Student: The target is the outer membrane lipoprotein Blc from Methylocystis, or possibly one domain of it: MHYRQGFFALMTCMATLASSNSAVAQGVKPIDPSRFYKGVWLEVARRPMWITDGCVVGTTQYTRGAQPNEVRVRDACRKAGPSGAETVLEGVAEILDPGVNRKLEVQYNPLLRVRYDIVDYAKDYSWFIGISSTLDNLFIYTRRPPTKDRLRALVNRARGLGYDTSTLEFPWGPAN

The starting design is a 63-residue minibinder: SAEEFFSKMSKEELKISMLELIDMLSQIIPRIISGTASRSDRKMAKKILTSILIGYKVYKKKP

The predicted pose of the binder on its target:
């Protein structure tokens, strides 16, 4: 008797174990906001945008706000080289998915809101990959300057997630 | 809602915010016309324009 193992295995793996085994659905752990949304991130890759044209050594600084889901954002970079004038854009952000903490909406101007998603990140919070559907943009951030090999690996990782990396700029130096 | 949020701003704050957005838009539009705008630039310009139009609608209704 071909025990309805095909059916039972399907039910066990897909129906019952799918409802009890949700490791794939829970494969991405929630971000710890006290570690992630604090301090300085280096913008080591980004897609071109007019506001960052000619900017190098880009950073995003997060500070927690007065409310539990509030994050203050300070985006900065330098024009005319790493010692040049600092250009700053500040905003107030809300974590839209409390408990998961991967979706951020930043208000840079009372009329201008931009959505960001954290689509991948290191378990030790040493790097992350983010996108903005509002701006059709892709970003790679790290805590410290990466080696060229490490930066190349992160770019390949973003490409492996399905994002177009062909126009990426490297404000802290090229991958190769 | 966006309109409700903007209705809570003072008339002067809303005017200043719209002028800032107009200035940003004026820096992006030449890139669109010349064909050098990125996809991010075009999405930003659309977002800015939409925000200005909503803000102006609210501004005109303030006493």
């Amino acid at each position: 008797m071909h025990y309805r193992q095909g059916f039972f295995a399907l039910m066990t793996c897909m129906a019952t174990l799918a409802s009890s085994n949700s490791a794939v659905a829970q494969g991405v752990k929630p971000i710890d906001p006290s570690r992630f949304y604090k301090g300085v991130w280096l913008e080591v890759a980004r897609r071109p945008m007019w506001i960052t044209d000619g900017c190098v050594v880009g950073t995003t600084q997060y500070t927690r706000g007065a409310q539990p889901n509030e994050v203050r954002v300070r985006d900065a970079c330098r024009k005319a080289g790493p010692s040049g004038a600092e250009t700053v854009l500040e905003g107030v952000a809300e974590i839209l998915d409390p408990g998961v903490n991967r979706k951020l909406e930043v208000q840079y101007n009372p009329l201008l809101r931009v959505r960001y998603d954290i689509v991948d990140y290191a378990k030790d919070y040493s790097w992350f990959i983010g996108i903005s559907s509002t701006l059709d943009n892709l970003f790679i951030y790290t805590r410290r300057p990466p080696t060229k090999d490490r930066l190349r690996a992160l770019v390949n990782r973003a490409r492996g997630l399905g994002y177009d990396t062909s126009t990426l700029e490297f404000p802290w130096g090229p991958a190769n | 809602s966006a309109e409700e949020f903007f209705s809570k701003m003072s008339k002067e704050e809303l005017k200043i915010s719209m002028l800032e957005l107009i200035d940003m838009l004026s820096q992006i539009i030449p890139r669109i016309i010349s064909g050098t705008a990125s996809r991010s630039d075009r999405k930003m310009a659309k977002k800015i324009l939409t925000s200005i139009l909503i803000g102006y609608k609210v501004y005109k209704k303030k006493p």

Where does it sit?

Tutor: Its three helices cover a site made largely of loops. The target offers a hydrophobic patch at P110, L111 and L112, a loop carrying P48, M49, W50 and D53, and a more polar stretch from T134 to N137. All structures and outcomes here come from computation, not experiment.

Student: Taking the starting design as the current lead, what's the verdict on the binder mutations S40A+D41E?

Tutor: Very unfavourable, with much weaker predicted binding. In helix 3, S40 hydrogen bonds to the target's N137 and the backbone of L135 and D136, while D41 bonds to the backbone of target W50. Alanine has no hydroxyl and glutamate has a longer reach, so either could be responsible. The variant has no reliable bound structure to inspect.

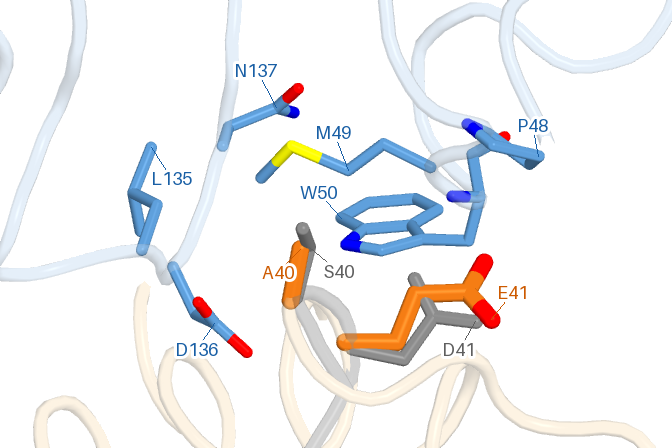
S40A+D41E laid onto the earlier pose near target W50 and N137, with old side chains gray, new ones orange and target residues blue. Each close-up shows one of several predicted models, with close polar atoms joined by dashes; the discussion ignores those that don't recur across predictions.

Student: Relative to the current lead, would S40Q be expected to raise or lower binding?

Tutor: Neither; it would likely leave predicted binding about the same. The binder sits differently, however. Q40 gives up serine's hydrogen bonds and its packing on target M49, and only grazes target T134, so glutamine is not simply doing serine's job.

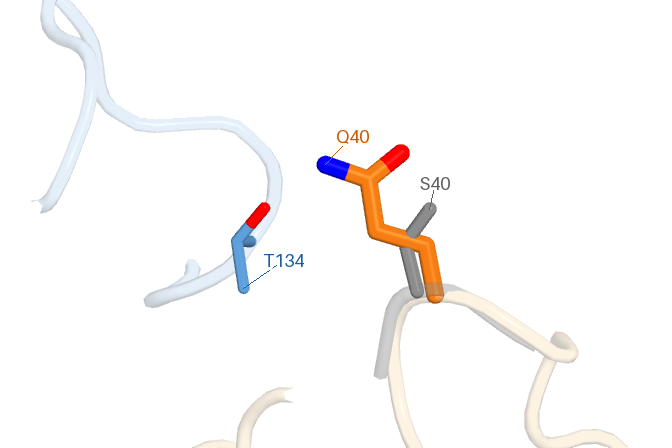
S40Q near target T134, with the old binder laid onto the new pose.

Student: Is S17A+M24V worth synthesizing if I am selecting for tighter predicted binding?

Tutor: No, it is predicted to bind far worse. In helix 2, S17 rests against target L111 and M24 just brushes target L112. The variant cannot be placed with confidence, and such modest contacts don't explain so large a loss. Valine's low helix propensity may contribute, but neither mutation is tested alone.

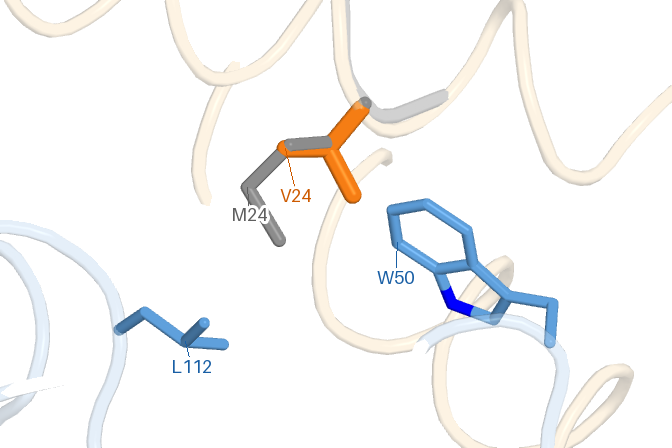
M24V laid onto the earlier pose near target W50 and L112.

Student: Is the S40R variant predicted to bind more tightly than the current lead?

Tutor: No; predicted binding is much weaker, and no convincing pose emerges. Serine's niche between target M49 and N137 may be too small for a long side chain. Glutamine finds another arrangement, whereas arginine apparently does not.

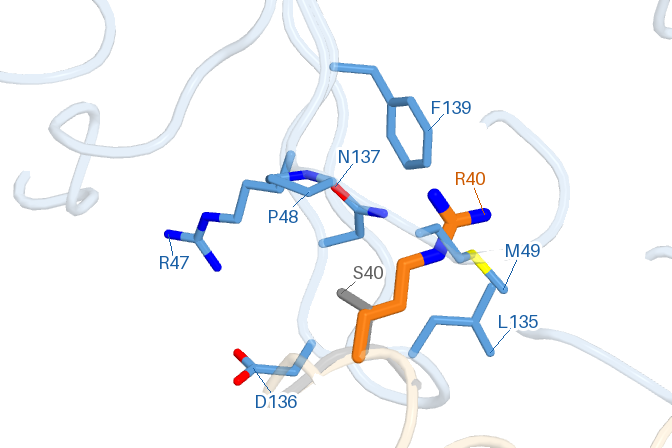
S40R laid onto the earlier pose among target M49, L135, D136 and N137.

Student: What's the verdict on D41S?

Tutor: Unfavourable: computed binding falls sharply, and the pose becomes uncertain. D41 lies against target M49 and W50, and a carboxylate is a good acceptor for a backbone NH. Serine may be too short to keep the bond to that loop.

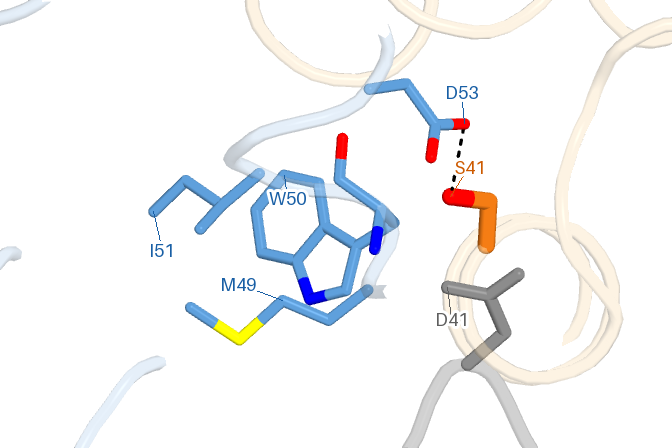
D41S beside target M49 and W50.

Student: Would S40I+D41Y be expected to raise or lower binding?

Tutor: Lower it, and by a lot in the predictions. Compact polar residues that bond to the target's backbone give way to bulky ones. Crowding and lost hydrogen bonds are plausible causes, though there is no trustworthy pose to confirm them.

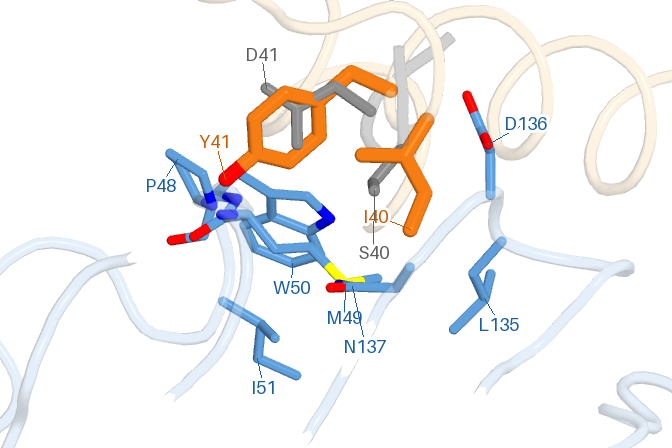
S40I+D41Y laid onto the earlier pose near target M49, W50 and N137.

Student: Going by predicted binding, is R39V+D41E worth making?

Tutor: No, it is expected to bind worse, and its placement is unclear. R39, in helix 3, forms a salt bridge with target D136 that valine cannot make, and glutamate may push the carboxylate at binder position 41 past its backbone partner. Their shares of the loss can't be separated.

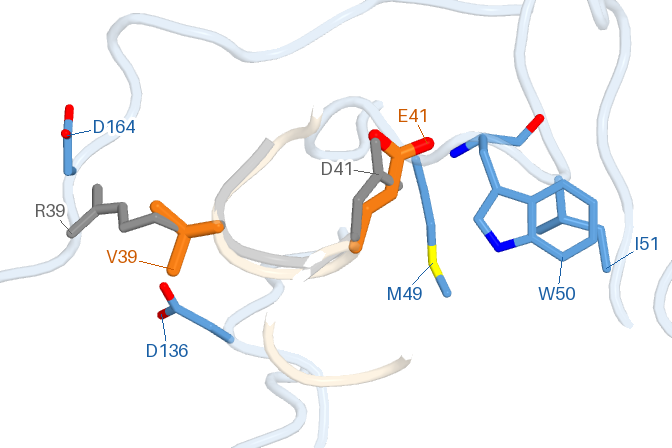
R39V+D41E laid onto the earlier pose near target W50 and D136.

Student: Is F6I expected to bind the target more tightly than the current lead?

Tutor: Yes, it is predicted to bind far more tightly, and it becomes the current lead. This helix 1 residue packs against target L111 both before and after. Elsewhere, binder M24 settles onto target L112, binder M44 reaches target W50, and binder Q27 trades packing on that tryptophan for a hydrogen bond. The smaller, branched isoleucine may let the whole binder seat better.

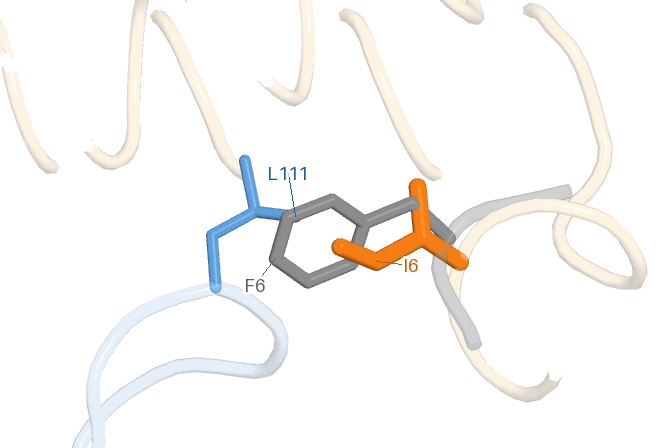
F6I against target L111, with the old binder laid onto the new pose.

Student: What's the verdict on adding S17L+S38F?

Tutor: Unfavourable, with weaker predicted binding. L17 keeps its backbone hydrogen bond to target N109 but leaves target L111. In the loop before helix 3, F38 spreads over target P48, M49, W50 and D53, but loses serine's bond to the P48 backbone. Binder S40 now bonds there, letting go of target M49 and L135. The extra packing apparently doesn't repay these shifts.

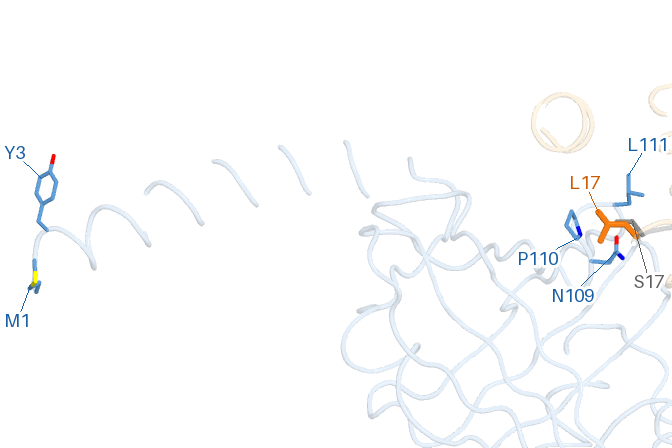
S17L beside target N109, P110 and L111.

Student: Would K43R be expected to raise or lower binding?

Tutor: Neither, most likely. In helix 3, arginine keeps lysine's packing on target L135 and D136 and adds hydrogen bonds to the backbone of target S133 and T134. Binder I48 loses touch with target L112, which may offset that. The mutation is not kept.

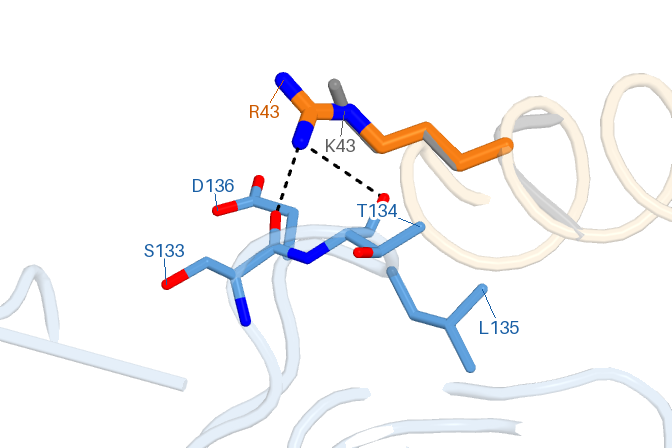
K43R beside target S133, T134, L135 and D136.

Student: Is L21Q+S51M worth synthesizing, judging by its computed affinity?

Tutor: No, its computed affinity is far lower. L21 in helix 2 lies against target N109, L111 and L112, and the polar glutamine loses L112. In helix 3, M51 still touches target L111 but lacks serine's bond to its backbone. The bond from binder Q27 to target W50 also goes. Poorer cover of the hydrophobic patch is a likely cause, though both mutations may contribute.

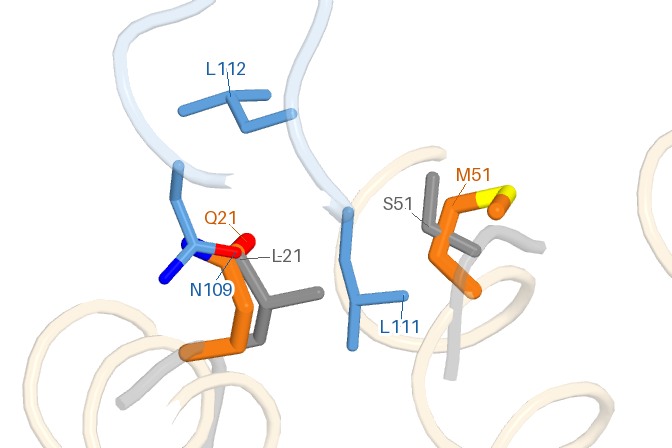
L21Q+S51M around target N109, L111 and L112.

Student: Is E4M+K43Y predicted to bind more tightly than the current lead?

Tutor: No, modelled binding is essentially unchanged. Binder position 4, in helix 1, makes no lasting contact with the target either way. Y43 lies on target L135 and D136 as lysine does, which suggests that a positive charge isn't needed there.

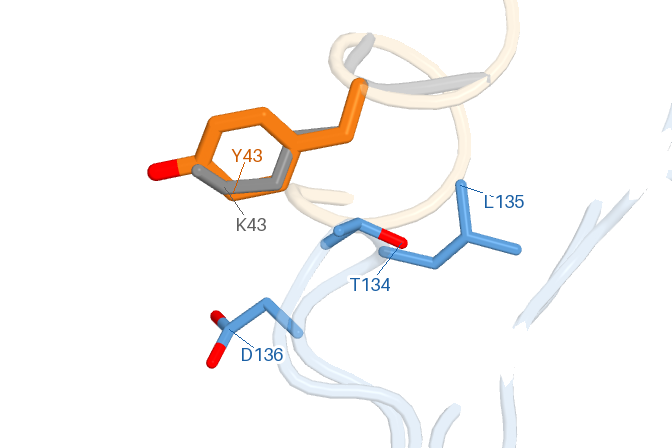
K43Y beside target T134, L135 and D136.

Student: What's the verdict on F5E?

Tutor: Neutral. Predicted binding stays about level. This helix 1 position exchanges ring packing on target P110 for a salt bridge with target R113, apparently an even trade.

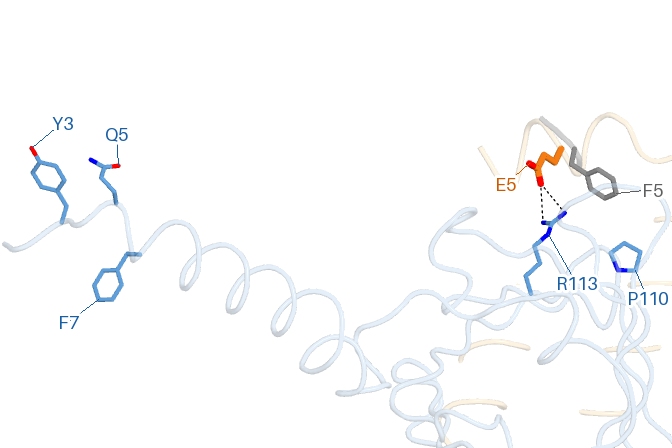
F5E near target P110 and R113.

Student: Would Q27I be expected to raise or lower binding?

Tutor: Neither; little change is predicted. In helix 2, glutamine hydrogen bonds to target W50, while isoleucine packs against it. Tryptophan has both a polar NH and a broad nonpolar face, which may be why either partner serves.

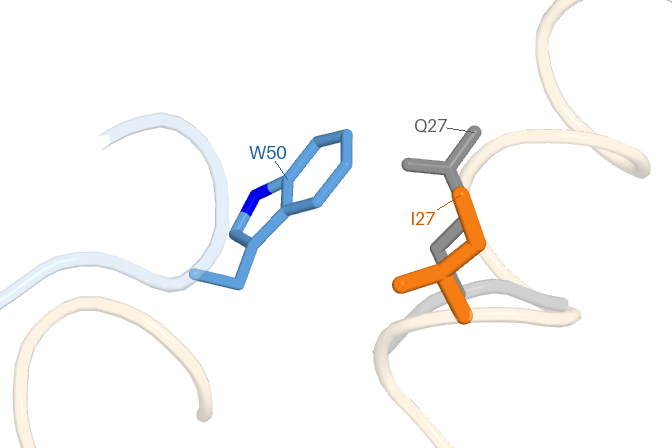
Q27I beside target W50.

Student: Is L21E worth making if I want higher predicted affinity?

Tutor: No, it is expected to bind much worse. E21 keeps target L111 but loses N109 and L112. Binder S51 also comes away from target L111, and binder Q27 loses its bond to target W50. Burying a charge beside leucines is costly, and together with the glutamine variant this suggests that position 21 needs a hydrophobic side chain.

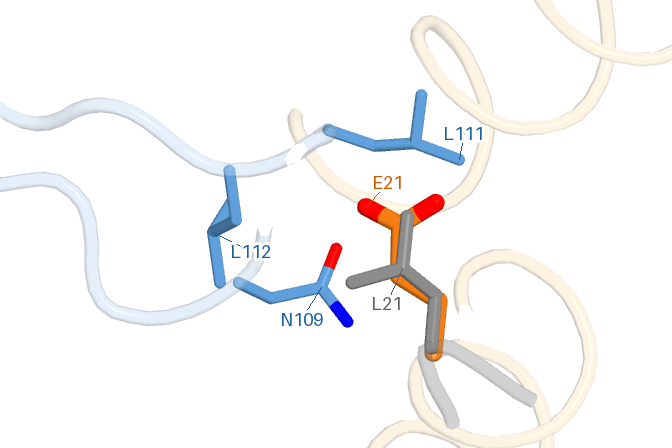
L21E among target N109, L111 and L112.

Student: Is M9Y+I48L expected to bind more tightly than the current lead?

Tutor: Yes, it is predicted to, and both mutations join F6I in the current lead. In the loop after helix 1, Y9 keeps methionine's packing on target P110 and adds a hydrogen bond to target Q107. Binder F5 moves from target P110 onto Q107 and R113. In helix 3, L48 touches target L112 as isoleucine does. Tyrosine makes the more visible change, but the gain belongs to the pair.

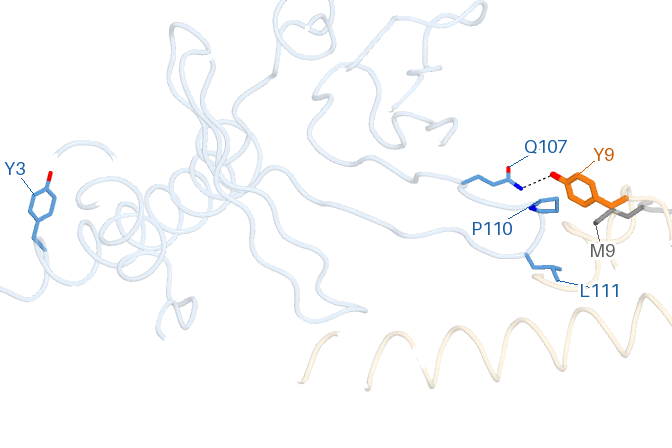
M9Y near target Q107, P110 and L111.

Student: What's the verdict on S51L?

Tutor: Neutral, with computed binding about the same. Leucine gives up serine's packing and backbone bond at target L111 and rests on target L112. Some contacts elsewhere lapse, including binder M44 on target M49. The new hydrophobic contact may compensate, so serine's bond looks replaceable, though the current lead retains it.

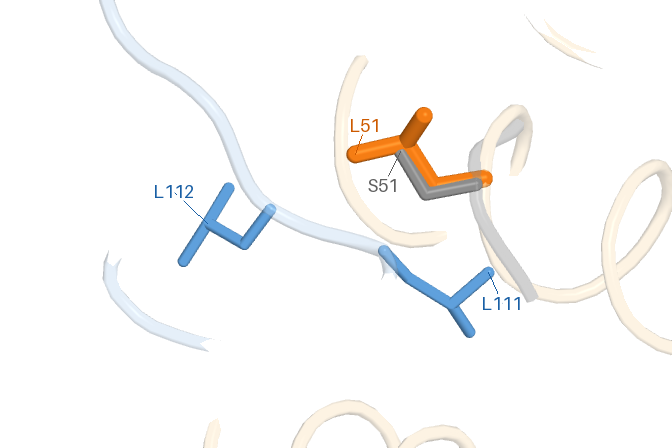
S51L beside target L111 and L112.

Student: Would Y9F+S17L be expected to raise or lower binding?

Tutor: Lower it, most likely. F9 stays on target P110 but has no hydroxyl to bond with target Q107. L17 keeps serine's contacts and adds packing on target N109. The missing bond is a tempting explanation, but S17L also appears in another variant with weaker predicted binding, so its bulk may matter too.

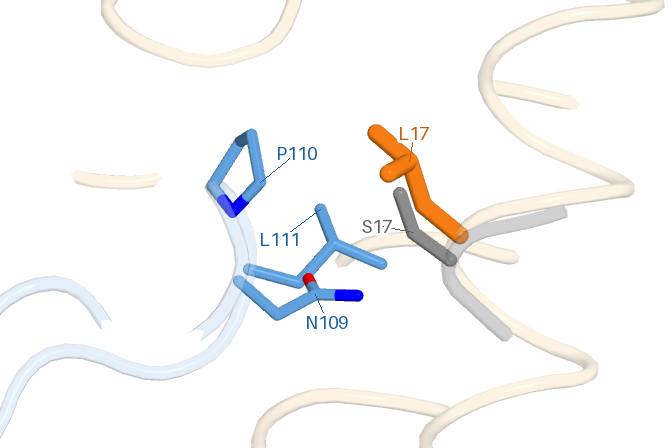
S17L near target N109, P110 and L111.

Student: On predicted binding, is R31K worth synthesizing?

Tutor: Probably not; predicted binding looks unchanged. In helix 2, lysine stays against target W50 but loses arginine's salt bridge with target D53. That bridge seems to add little, perhaps because water competes for the charges.

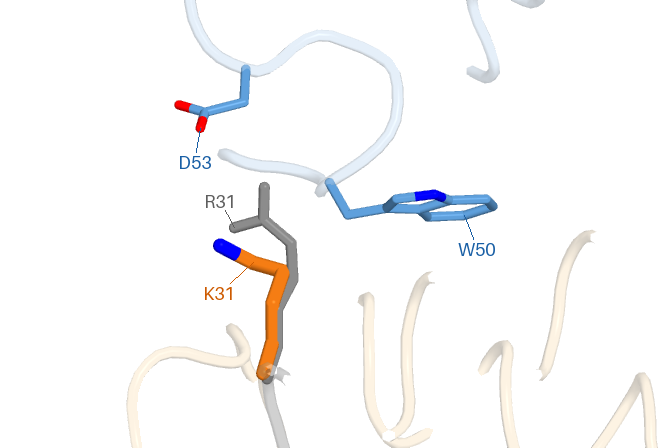
R31K near target W50 and D53, with the old binder laid onto the new pose.

Student: Which design ranks best overall?

Tutor: The one carrying F6I+M9Y+I48L, predicted to bind far better than the start: SAEEFISKYSKEELKISMLELIDMLSQIIPRIISGTASRSDRKMAKKLLTSILIGYKVYKKKP

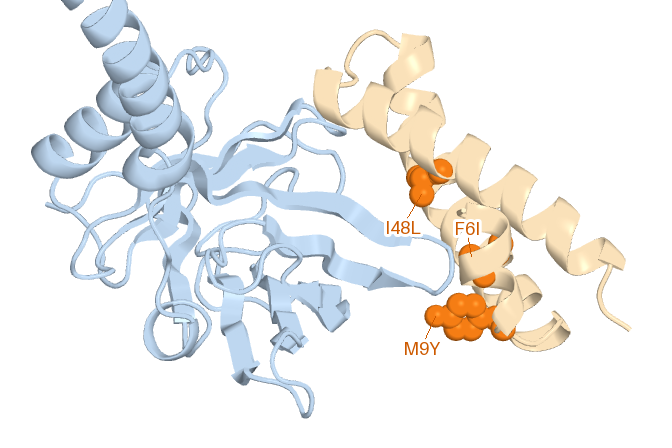
The whole final complex, with the target pale blue, the binder pale orange and the side chains changed by F6I+M9Y+I48L as orange spheres.

Student: So what does this target want from a binder?

Tutor: The predictions favor well-fitted aliphatic side chains over target L111 and L112, supplied by binder I6, L21, M24 and L48. Isoleucine at 6 and leucine at 21 have the clearest support. Beside that patch, they favor a binder tyrosine at 9, reaching target Q107 and P110, and a small serine at 17, though both rest on paired mutations.

They also favor short polar residues early in helix 3, where binder S40 and D41 bond to the target's backbone, with binder R39 alongside pairing with target D136. Binder positions 4, 5, 27, 31, 43 and 51 each tolerate a substitution, and extra hydrogen bonds or salt bridges there do not necessarily improve predicted binding.

What they disfavor in the binder is a charged residue at 21, and probably any polar one, replacing the aspartate at 41, and bulk at 40, which either shifts the pose or leaves it undefined.